# Fitting a nanobody to an ArsR family regulator

A surface of mixed charge, with loops running between helices, poses an awkward chemical problem: a binder must displace water from polar groups and give them suitable partners in return. The target here, an ArsR family transcriptional regulator from Gammaproteobacteria, presented such a site.

Target sequence: MSLNPTDLFNLLADETRLRSLLLMQAEGELCVCELTHALEMSQPKVSRHLAALRHYQVVRTRRESNWIYYRLSPELPEWAAEILKTADRAASRTEPYTTDRGRLNTAPSRAECLDSA

Starting nanobody: AVQLQASGGGFVQPGGSLRLSCAASGFTFSDYTMGWFRQAPGKEREFVSYISRGRGIPYYEDSVKGRFTISRDNSKNTVYLQMNSLRAEDTATYYCAADEIPLDKVESYKYWGQGTQVTVSS

Modelled complex:
Amino acid sequence: MSLNPTDLFNLLADETRLRSLLLMQAEGELCVCELTHALEMSQPKVSRHLAALRHYQVVRTRRESNWIYYRLSPELPEWAAEILKTADRAASRTEPYTTDRGRLNTAPSRAECLDSA
Amino acid sequence: AVQLQASGGGFVQPGGSLRLSCAASGFTFSDYTMGWFRQAPGKEREFVSYISRGRGIPYYEDSVKGRFTISRDNSKNTVYLQMNSLRAEDTATYYCAADEIPLDKVESYKYWGQGTQVTVSS
Repeated sequence: MSLNPTDLFNLLADETRLRSLLLMQAEGELCVCELTHALEMSQPKVSRHLAALRHYQVVRTRRESNWIYYRLSPELPEWAAEILKTADRAASRTEPYTTDRGRLNTAPSRAECLDSA
Repeated sequence: AVQLQASGGGFVQPGGSLRLSCAASGFTFSDYTMGWFRQAPGKEREFVSYISRGRGIPYYEDSVKGRFTISRDNSKNTVYLQMNSLRAEDTATYYCAADEIPLDKVESYKYWGQGTQVTVSS
């Protein structure tokens, strides 16, 4: 496995990547459109951070039609999953993470994301 | 103590329907992903479906997609599995499970129910 603890902590040290992971932890799968809406960030910025997470196999993608969905990798080592759970417990009641989750409740549907692209 | 109580199994003919329920206690239900797994005699336990803790986004194993519907009611601490168009190959003990991370592997789930038997036979 290419992921070591230093790699994981370096990935988590970036607020955009941490916020993205916590959203995927809550939701399962998210497309880039949903993440950009929740994070209030540009698609190029979000996509770059998702690519970093995918490179280290912390997330994986699934294609469905013209959509790419991101999720926590099913192959994530147990030690890494436990770190993510701990981070979620620490963050779940603090900003910006609370507001991020709230914004998903008003995110466009996945069909609407396709229409708006 | 954490408890997951699965119910609603039974005997049904092919093409029939069943609705499984899993009542949870001992943890903050809205903080957990809920999943269903199944195990036929002599086979490994396999993933069926999960539903996320956030907006309740479902994910399904391919062979049940379009036939099974997972849902949750956080006010009742209960997850459901509506199983339609049942086939003989769906015969198994169905287990509900809970974990904080939405994964589709048996070893990823922290808490497990005792299971409920579903038998589909003509």

Every structure and binding outcome below came from computation, not experiment. Numbering is sequential along each chain and follows no antibody scheme. Replacements were always in the binder, each set applied to the best design so far.

## Design 1: R53Y and K105R

Arg53 in CDR2 contacted target Ala26 and formed a salt bridge with Asp88. Lys105 in CDR3 lay against target Pro74 and paired with Glu75. Compared with the starting nanobody, the binder carrying R53Y and K105R showed essentially no change in predicted affinity and was not kept.

Tyr53 hydrogen-bonded to target Asp88 and added packing against Gln25 and Arg101. Both salt bridges disappeared, perhaps offsetting the new packing.

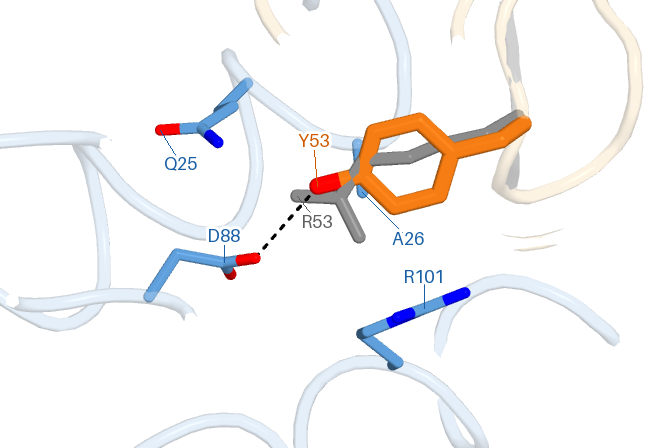
R53Y, with the old side chain gray, the new one orange, and target Gln25, Ala26, Asp88 and Arg101 blue. Here and below, any dashes link polar atoms that lie close in one sampled model; the text follows the consensus of the predictions, so the two can differ.

## Design 2: T33Y, R53Y and I57R

R53Y was combined with replacements of Thr33 in CDR1, which grazed target Gln25, and Ile57 in CDR2, which grazed target Glu27 and Arg110. Predicted affinity roughly matched that of the start, which remained in place.

Tyr33 hydrogen-bonded to the target backbone, and Arg57 paired with target Glu34. Losses in CDR3, including the salt bridge to target Arg71, may have cancelled these gains.

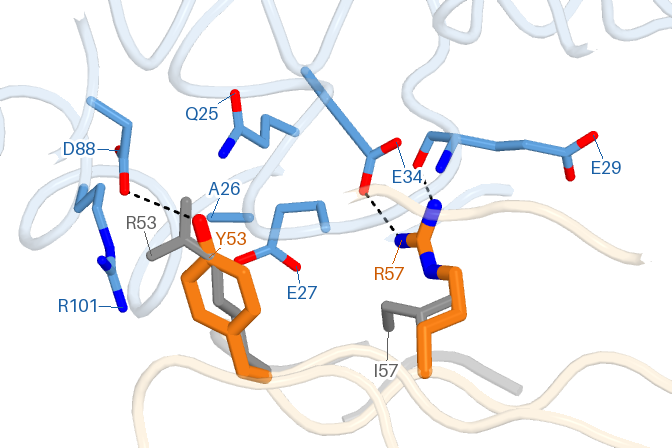
R53Y and I57R beside target Ala26, Glu29, Glu34 and Asp88.

## Design 3: T33Y, L103W and D104E

T33Y accompanied two CDR3 replacements. Leu103 had skimmed the target from Arg71 to Pro74, and Asp104 had paired with that arginine. Modelled with the target, the variant seemed no different as a binder and was set aside.

Trp103 rested against target Pro74 and Ala81, and Glu104 kept the salt bridge. Tyr33 covered target Gln25 and Gly28 while binder Pro102 lost both, suggesting that the two rings competed.

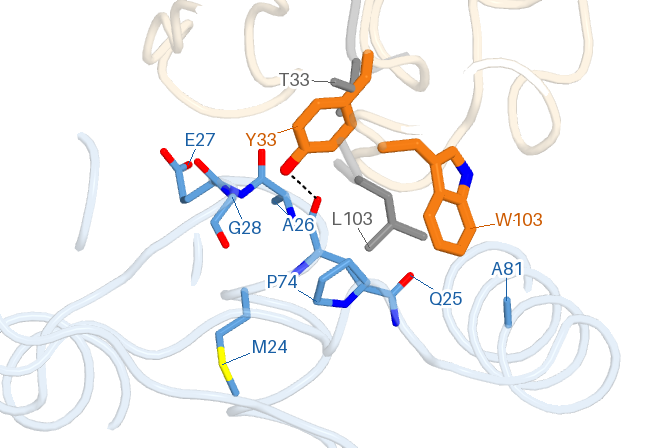
T33Y and L103W beside target Gln25, Gly28, Pro74 and Ala81.

## Design 4: S52D, G54A and I57V

In CDR2, Ser52 and Gly54 hydrogen-bonded to the target backbone at Glu27 and Ala26, respectively, while Ile57 was peripheral. With S52D, G54A and I57V in the binder, predicted affinity fell far below that of the start.

No reliable pose emerged to explain this. An aspartate beside target Glu27 could be repelled, and alanine could crowd the backbone contact.

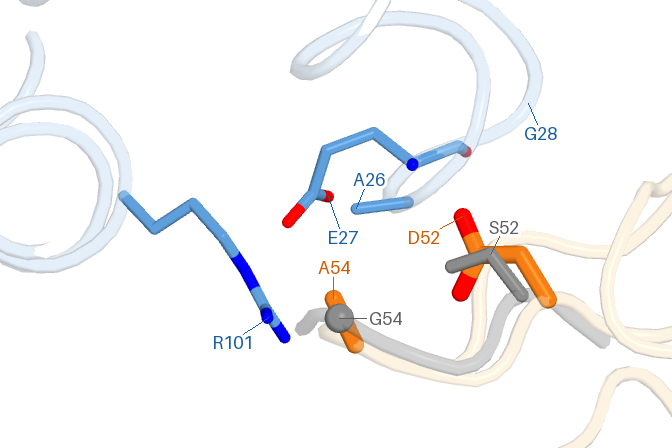
S52D and G54A beside target Ala26, Glu27 and Gly28.

## Design 5: R53Y, D104E and K105R

These replacements altered the binder's salt-bridge partners for target Asp88, Arg71 and Glu75. The model suggested that they enhanced recognition of the target, and this became the best design so far.

Tyr53 lay against target Gln25, Ala26 and Arg101, Glu104 paired with target Arg71, and Arg105 hydrogen-bonded to the target backbone at Pro74 and Leu76. Only D104E distinguished this from design 1, so glutamate's longer reach may have let CDR3 settle. Context apparently mattered, since design 3 carried it without benefit.

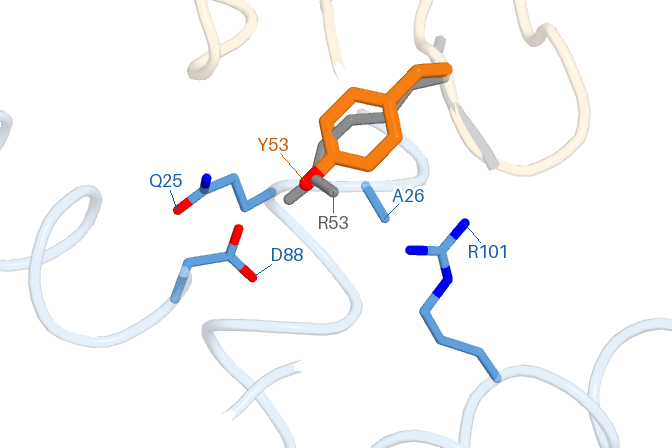
R53Y beside target Gln25, Ala26, Asp88 and Arg101.

## Design 6: R55E and E107A

Arg55 in CDR2 bridged target Glu27 and Glu34, whereas Glu107 in CDR3 hardly reached target Glu78. When R55E and E107A were modelled, the complex was greatly destabilized, and design 5 stood.

The binder could not be placed with confidence. Putting a negative charge between two glutamates was the likelier cause, though it was not tested alone.

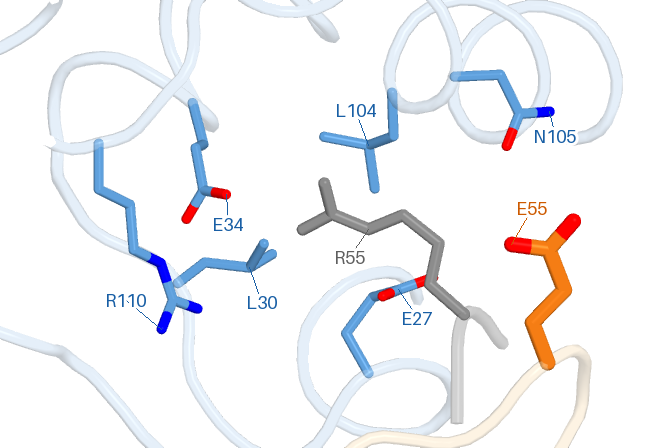
R55E, laid onto the earlier design's pose, beside target Glu27, Glu34 and Leu104.

## Design 7: G54F, I57R, L103F and R105K

Gly54 and Arg105 made hydrogen bonds to the target backbone, while Ile57 and Leu103 made only glancing contact. Compared with design 5, the binder carrying all four replacements showed a large loss of predicted affinity.

Both phenylalanines found packing, and Arg57 paired with target Glu27 and Glu34. However, Tyr53 lost its backbone bond to target Ala26, and Lys105 lacked the arginine's hydrogen bonds. Bulk at position 54 may have dislodged its neighbour.

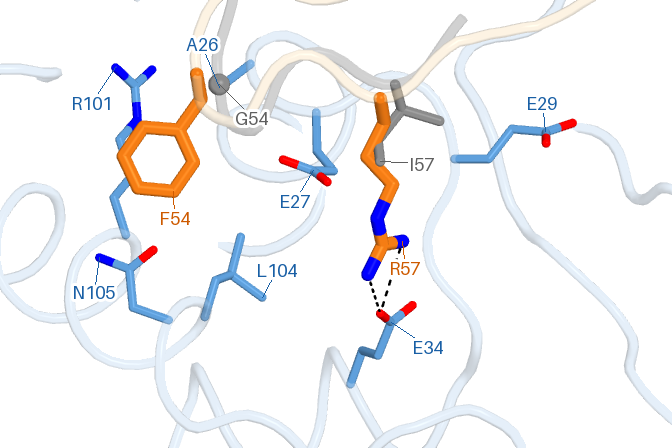
G54F and I57R beside target Ala26, Glu27, Glu34, Arg101 and Leu104.

## Design 8: Y53R, G54S, R105K and K110L

Two reversions removed Tyr53, which lay on target Ala26, and the backbone-binding Arg105. Gly54 also bonded to target Ala26, and Lys110 in CDR3 sat near the like-charged target Arg89. This variant's predicted affinity decreased sharply relative to design 5.

Ser54 hydrogen-bonded to target Glu27 and Leu110 removed the charge conflict, but CDR3 lost backbone bonds to target Gln25 and Arg71. The contacts did not single out a cause.

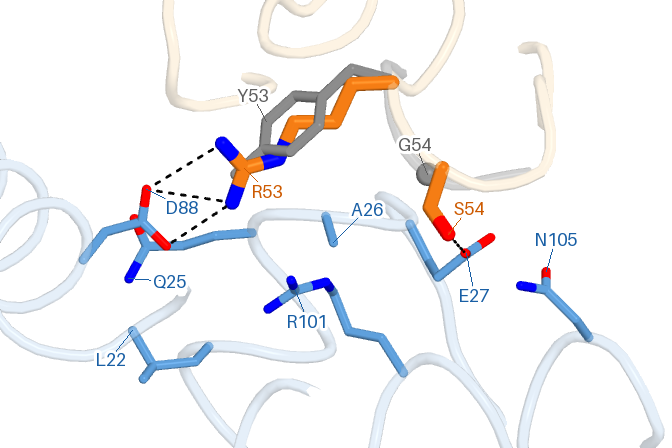
Y53R and G54S beside target Ala26, Glu27 and Asp88.

## Design 9: Y59E, D99W, P102I and R105T

Tyr59 in CDR2 brushed target Glu29. In CDR3, Asp99 paired with target Lys85, Pro102 rested on target Gln25 and Gly28, and Arg105 held the target backbone. In the model, the variant seemed a much weaker binder than design 5.

Its pose was uncertain. Disturbing three CDR3 contacts together may have undermined the loop's fit.

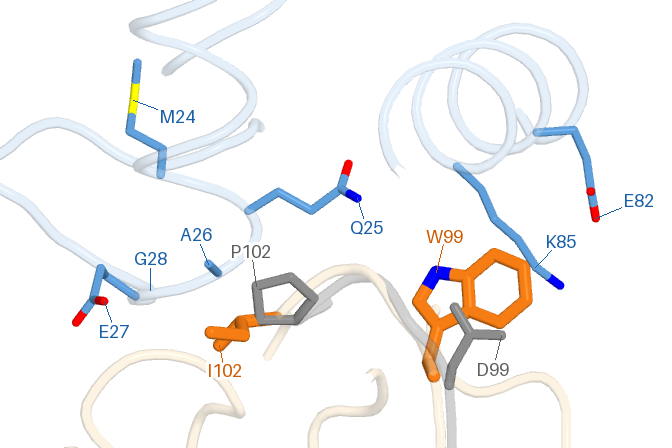
P102I and D99W beside target Gln25, Gly28 and Lys85.

## Design 10: I57R and D99A

Ile57 scarcely met target Glu27, and Asp99 formed a salt bridge with target Lys85. When I57R and D99A were put into design 5, predicted affinity rose, and both were carried forward.

Arg57 paired with target Glu34 and hydrogen-bonded to the Glu29 backbone, while Ala99 made no lasting contact. A second arginine plausibly suited this acidic patch, although neither replacement was isolated, and designs 2 and 7 had included I57R without improving.

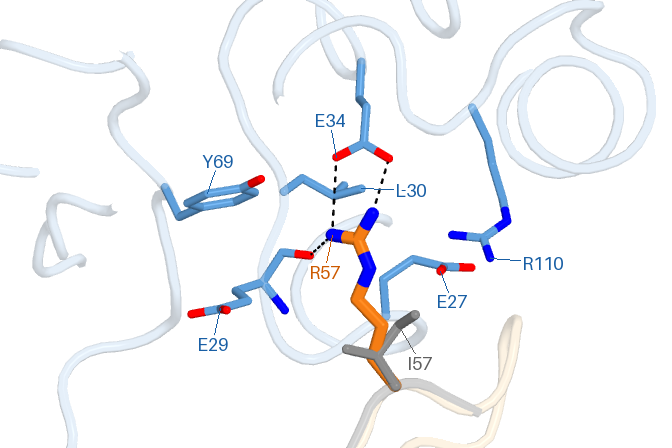
I57R beside target Glu27, Glu29 and Glu34.

## Design 11: T33L, Y53A and L103G

Thr33 lightly touched target Gln25, Tyr53 contacted target Gln25, Ala26, Asp88 and Arg101, and Leu103 now leaned on target Leu72. The model suggested that replacing them severely hindered recognition, so design 10 remained the best design so far.

No dependable pose was found. Trimming two large side chains probably sacrificed useful packing.

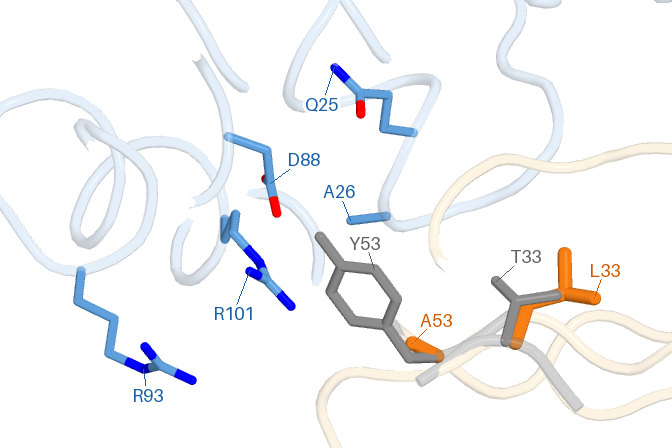
Y53A and T33L beside target Gln25, Ala26, Asp88 and Arg101.

## Design 12: T33Y, A99D, P102G and L103W

Thr33 and Ala99 offered little contact. Pro102 lay against target Gln25, Gly28 and Leu72, the last shared with binder Leu103. When the four replacements were modelled, the complex was stabilized, giving a new best design so far.

Tyr33 hydrogen-bonded to the target backbone at Gln25 and Gly28, and Asp99 regained target Lys85. The Gly102 backbone bonded to target Arg71, and Trp103 covered target Pro74, Leu76 and Ala81. Design 3 had carried both aromatics without gain, so removing proline may have made room for them, though the backgrounds also differed elsewhere.

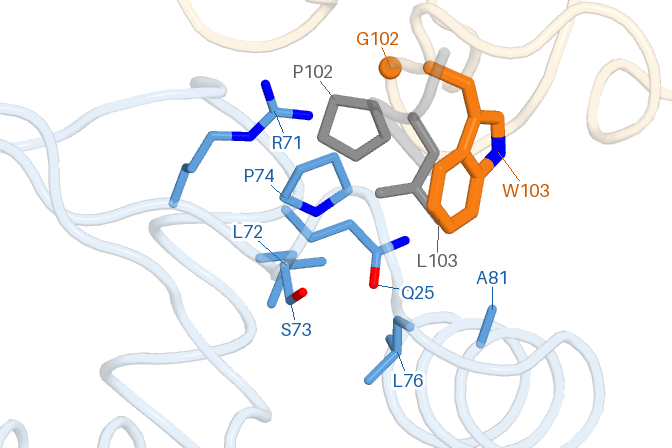
L103W and P102G beside target Arg71, Pro74, Leu76 and Ala81.

## Design 13: E100T, I101L, G102Y and E104I

In CDR3, Glu100 paired with target Arg89, and Ile101 nestled among target Gln25, Leu72, Ala81 and Lys85. Gly102 and Glu104 both held target Arg71. Compared with design 12, the binder carrying these replacements showed a large loss of computed affinity.

Tyr102 gained contacts with target Gly28 and Leu72, but Leu101 missed the latter and both salt bridges vanished. Losing the charge pairs probably outweighed the added ring.

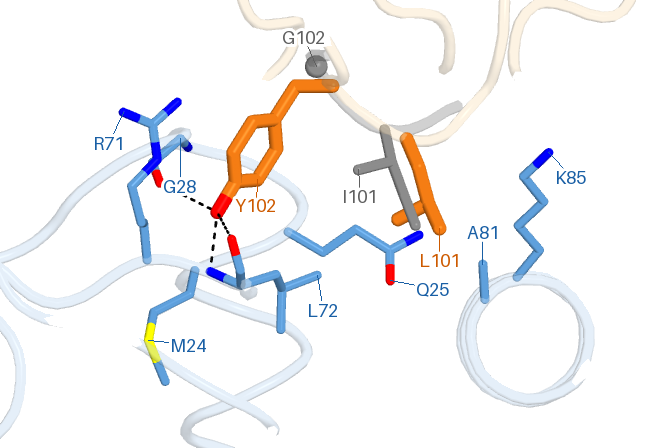
I101L and G102Y beside target Gly28, Arg71, Leu72 and Ala81.

## Design 14: Y53R and E104M

Tyr53 rested on target Ala26, and Glu104 paired with target Arg71. With Y53R and E104M, predicted affinity decreased steeply relative to design 12.

Arg53 recovered the salt bridge to target Asp88, but Met104 hardly met target Arg71, and nearby CDR3 packing thinned. This suggested that an acid at position 104 helped anchor the loop, although Y53R could have contributed to the loss.

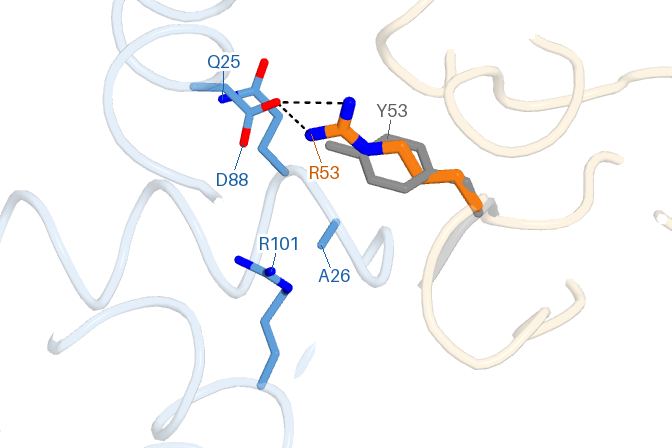
Y53R beside target Gln25, Ala26, Asp88 and Arg101.

## Design 15: Y53R and R105E

The same reversion accompanied replacement of Arg105, which bonded to the target backbone at Pro74 and Leu76. Modelled in the complex, the variant seemed a weaker binder than design 12.

Glu105 found no stable partner, consistent with a carboxylate's inability to donate hydrogen bonds to carbonyls. Arg53 again paired with target Asp88, but CDR2 lost backbone bonds to target Ala26 and Glu27, so either loop could have been responsible.

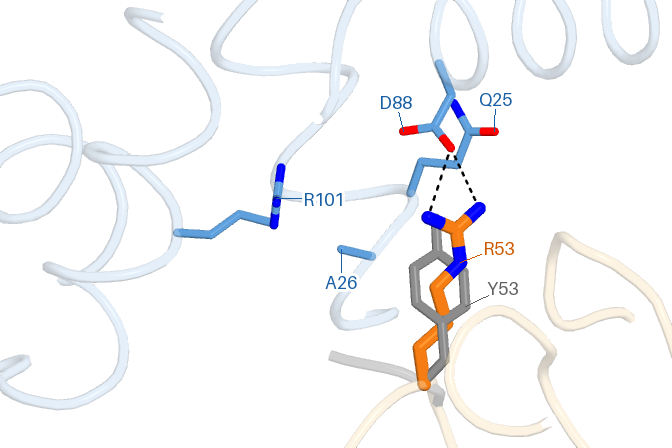
Y53R with target Gln25, Ala26, Asp88 and Arg101.

## Design 16: D31T, Y33R, R55K and D99E

Asp31 in CDR1 paired with target Arg93, and Tyr33 held the target backbone. Arg55 bridged target Glu27 and Glu34, and Asp99 paired with target Lys85. When these replacements went into design 12, predicted affinity fell heavily.

Without a trustworthy pose, the cause stayed unclear. Even the charge-preserving R55K and D99E changed side-chain reach, which may have mattered.

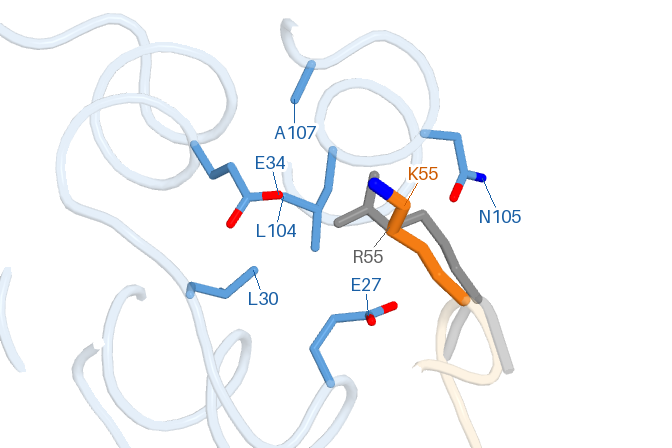
R55K beside target Glu27, Glu34 and Leu104.

## What this target wants from a binder

Design 12 was the best overall and was predicted to bind far better than the start. It carried T33Y, R53Y, I57R, P102G, L103W, D104E and K105R.

Final sequence: AVQLQASGGGFVQPGGSLRLSCAASGFTFSDYYMGWFRQAPGKEREFVSYISYGRGRPYYEDSVKGRFTISRDNSKNTVYLQMNSLRAEDTATYYCAADEIGWERVESYKYWGQGTQVTVSS

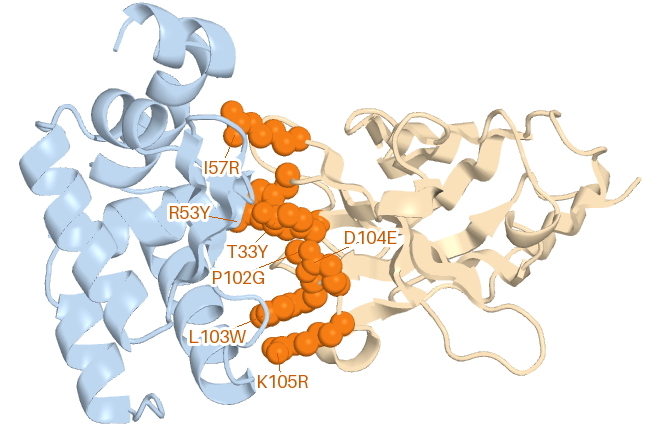
The final complex, with the target pale blue, the binder pale orange, and side chains that differ from the start as orange spheres.

The predictions favored charges matched patch by patch. Binder Arg55 and Arg57 faced the acidic patch of target Glu27 and Glu34, while acids at binder positions 31, 99, 100 and 104 met target Arg93, Lys85, Arg89 and Arg71, respectively. Of these acids, Asp99 was dispensable in one improved design.

They also favored hydrogen bonds to exposed target backbone, supplied by binder Tyr33, Tyr59 and Arg105. Packing came from an aromatic at binder position 53, a branched hydrophobe at 101 and tryptophan at 103, with glycines at 54 and 102 allowing close backbone contact.

The predictions disfavored designs that added a side chain at 54, placed acids at 52, 55 or 105, or made 104 uncharged. Each of those replacements came with others, so these cautions remain inferences. Extra contacts often brought no predicted gain when existing ones were lost in exchange.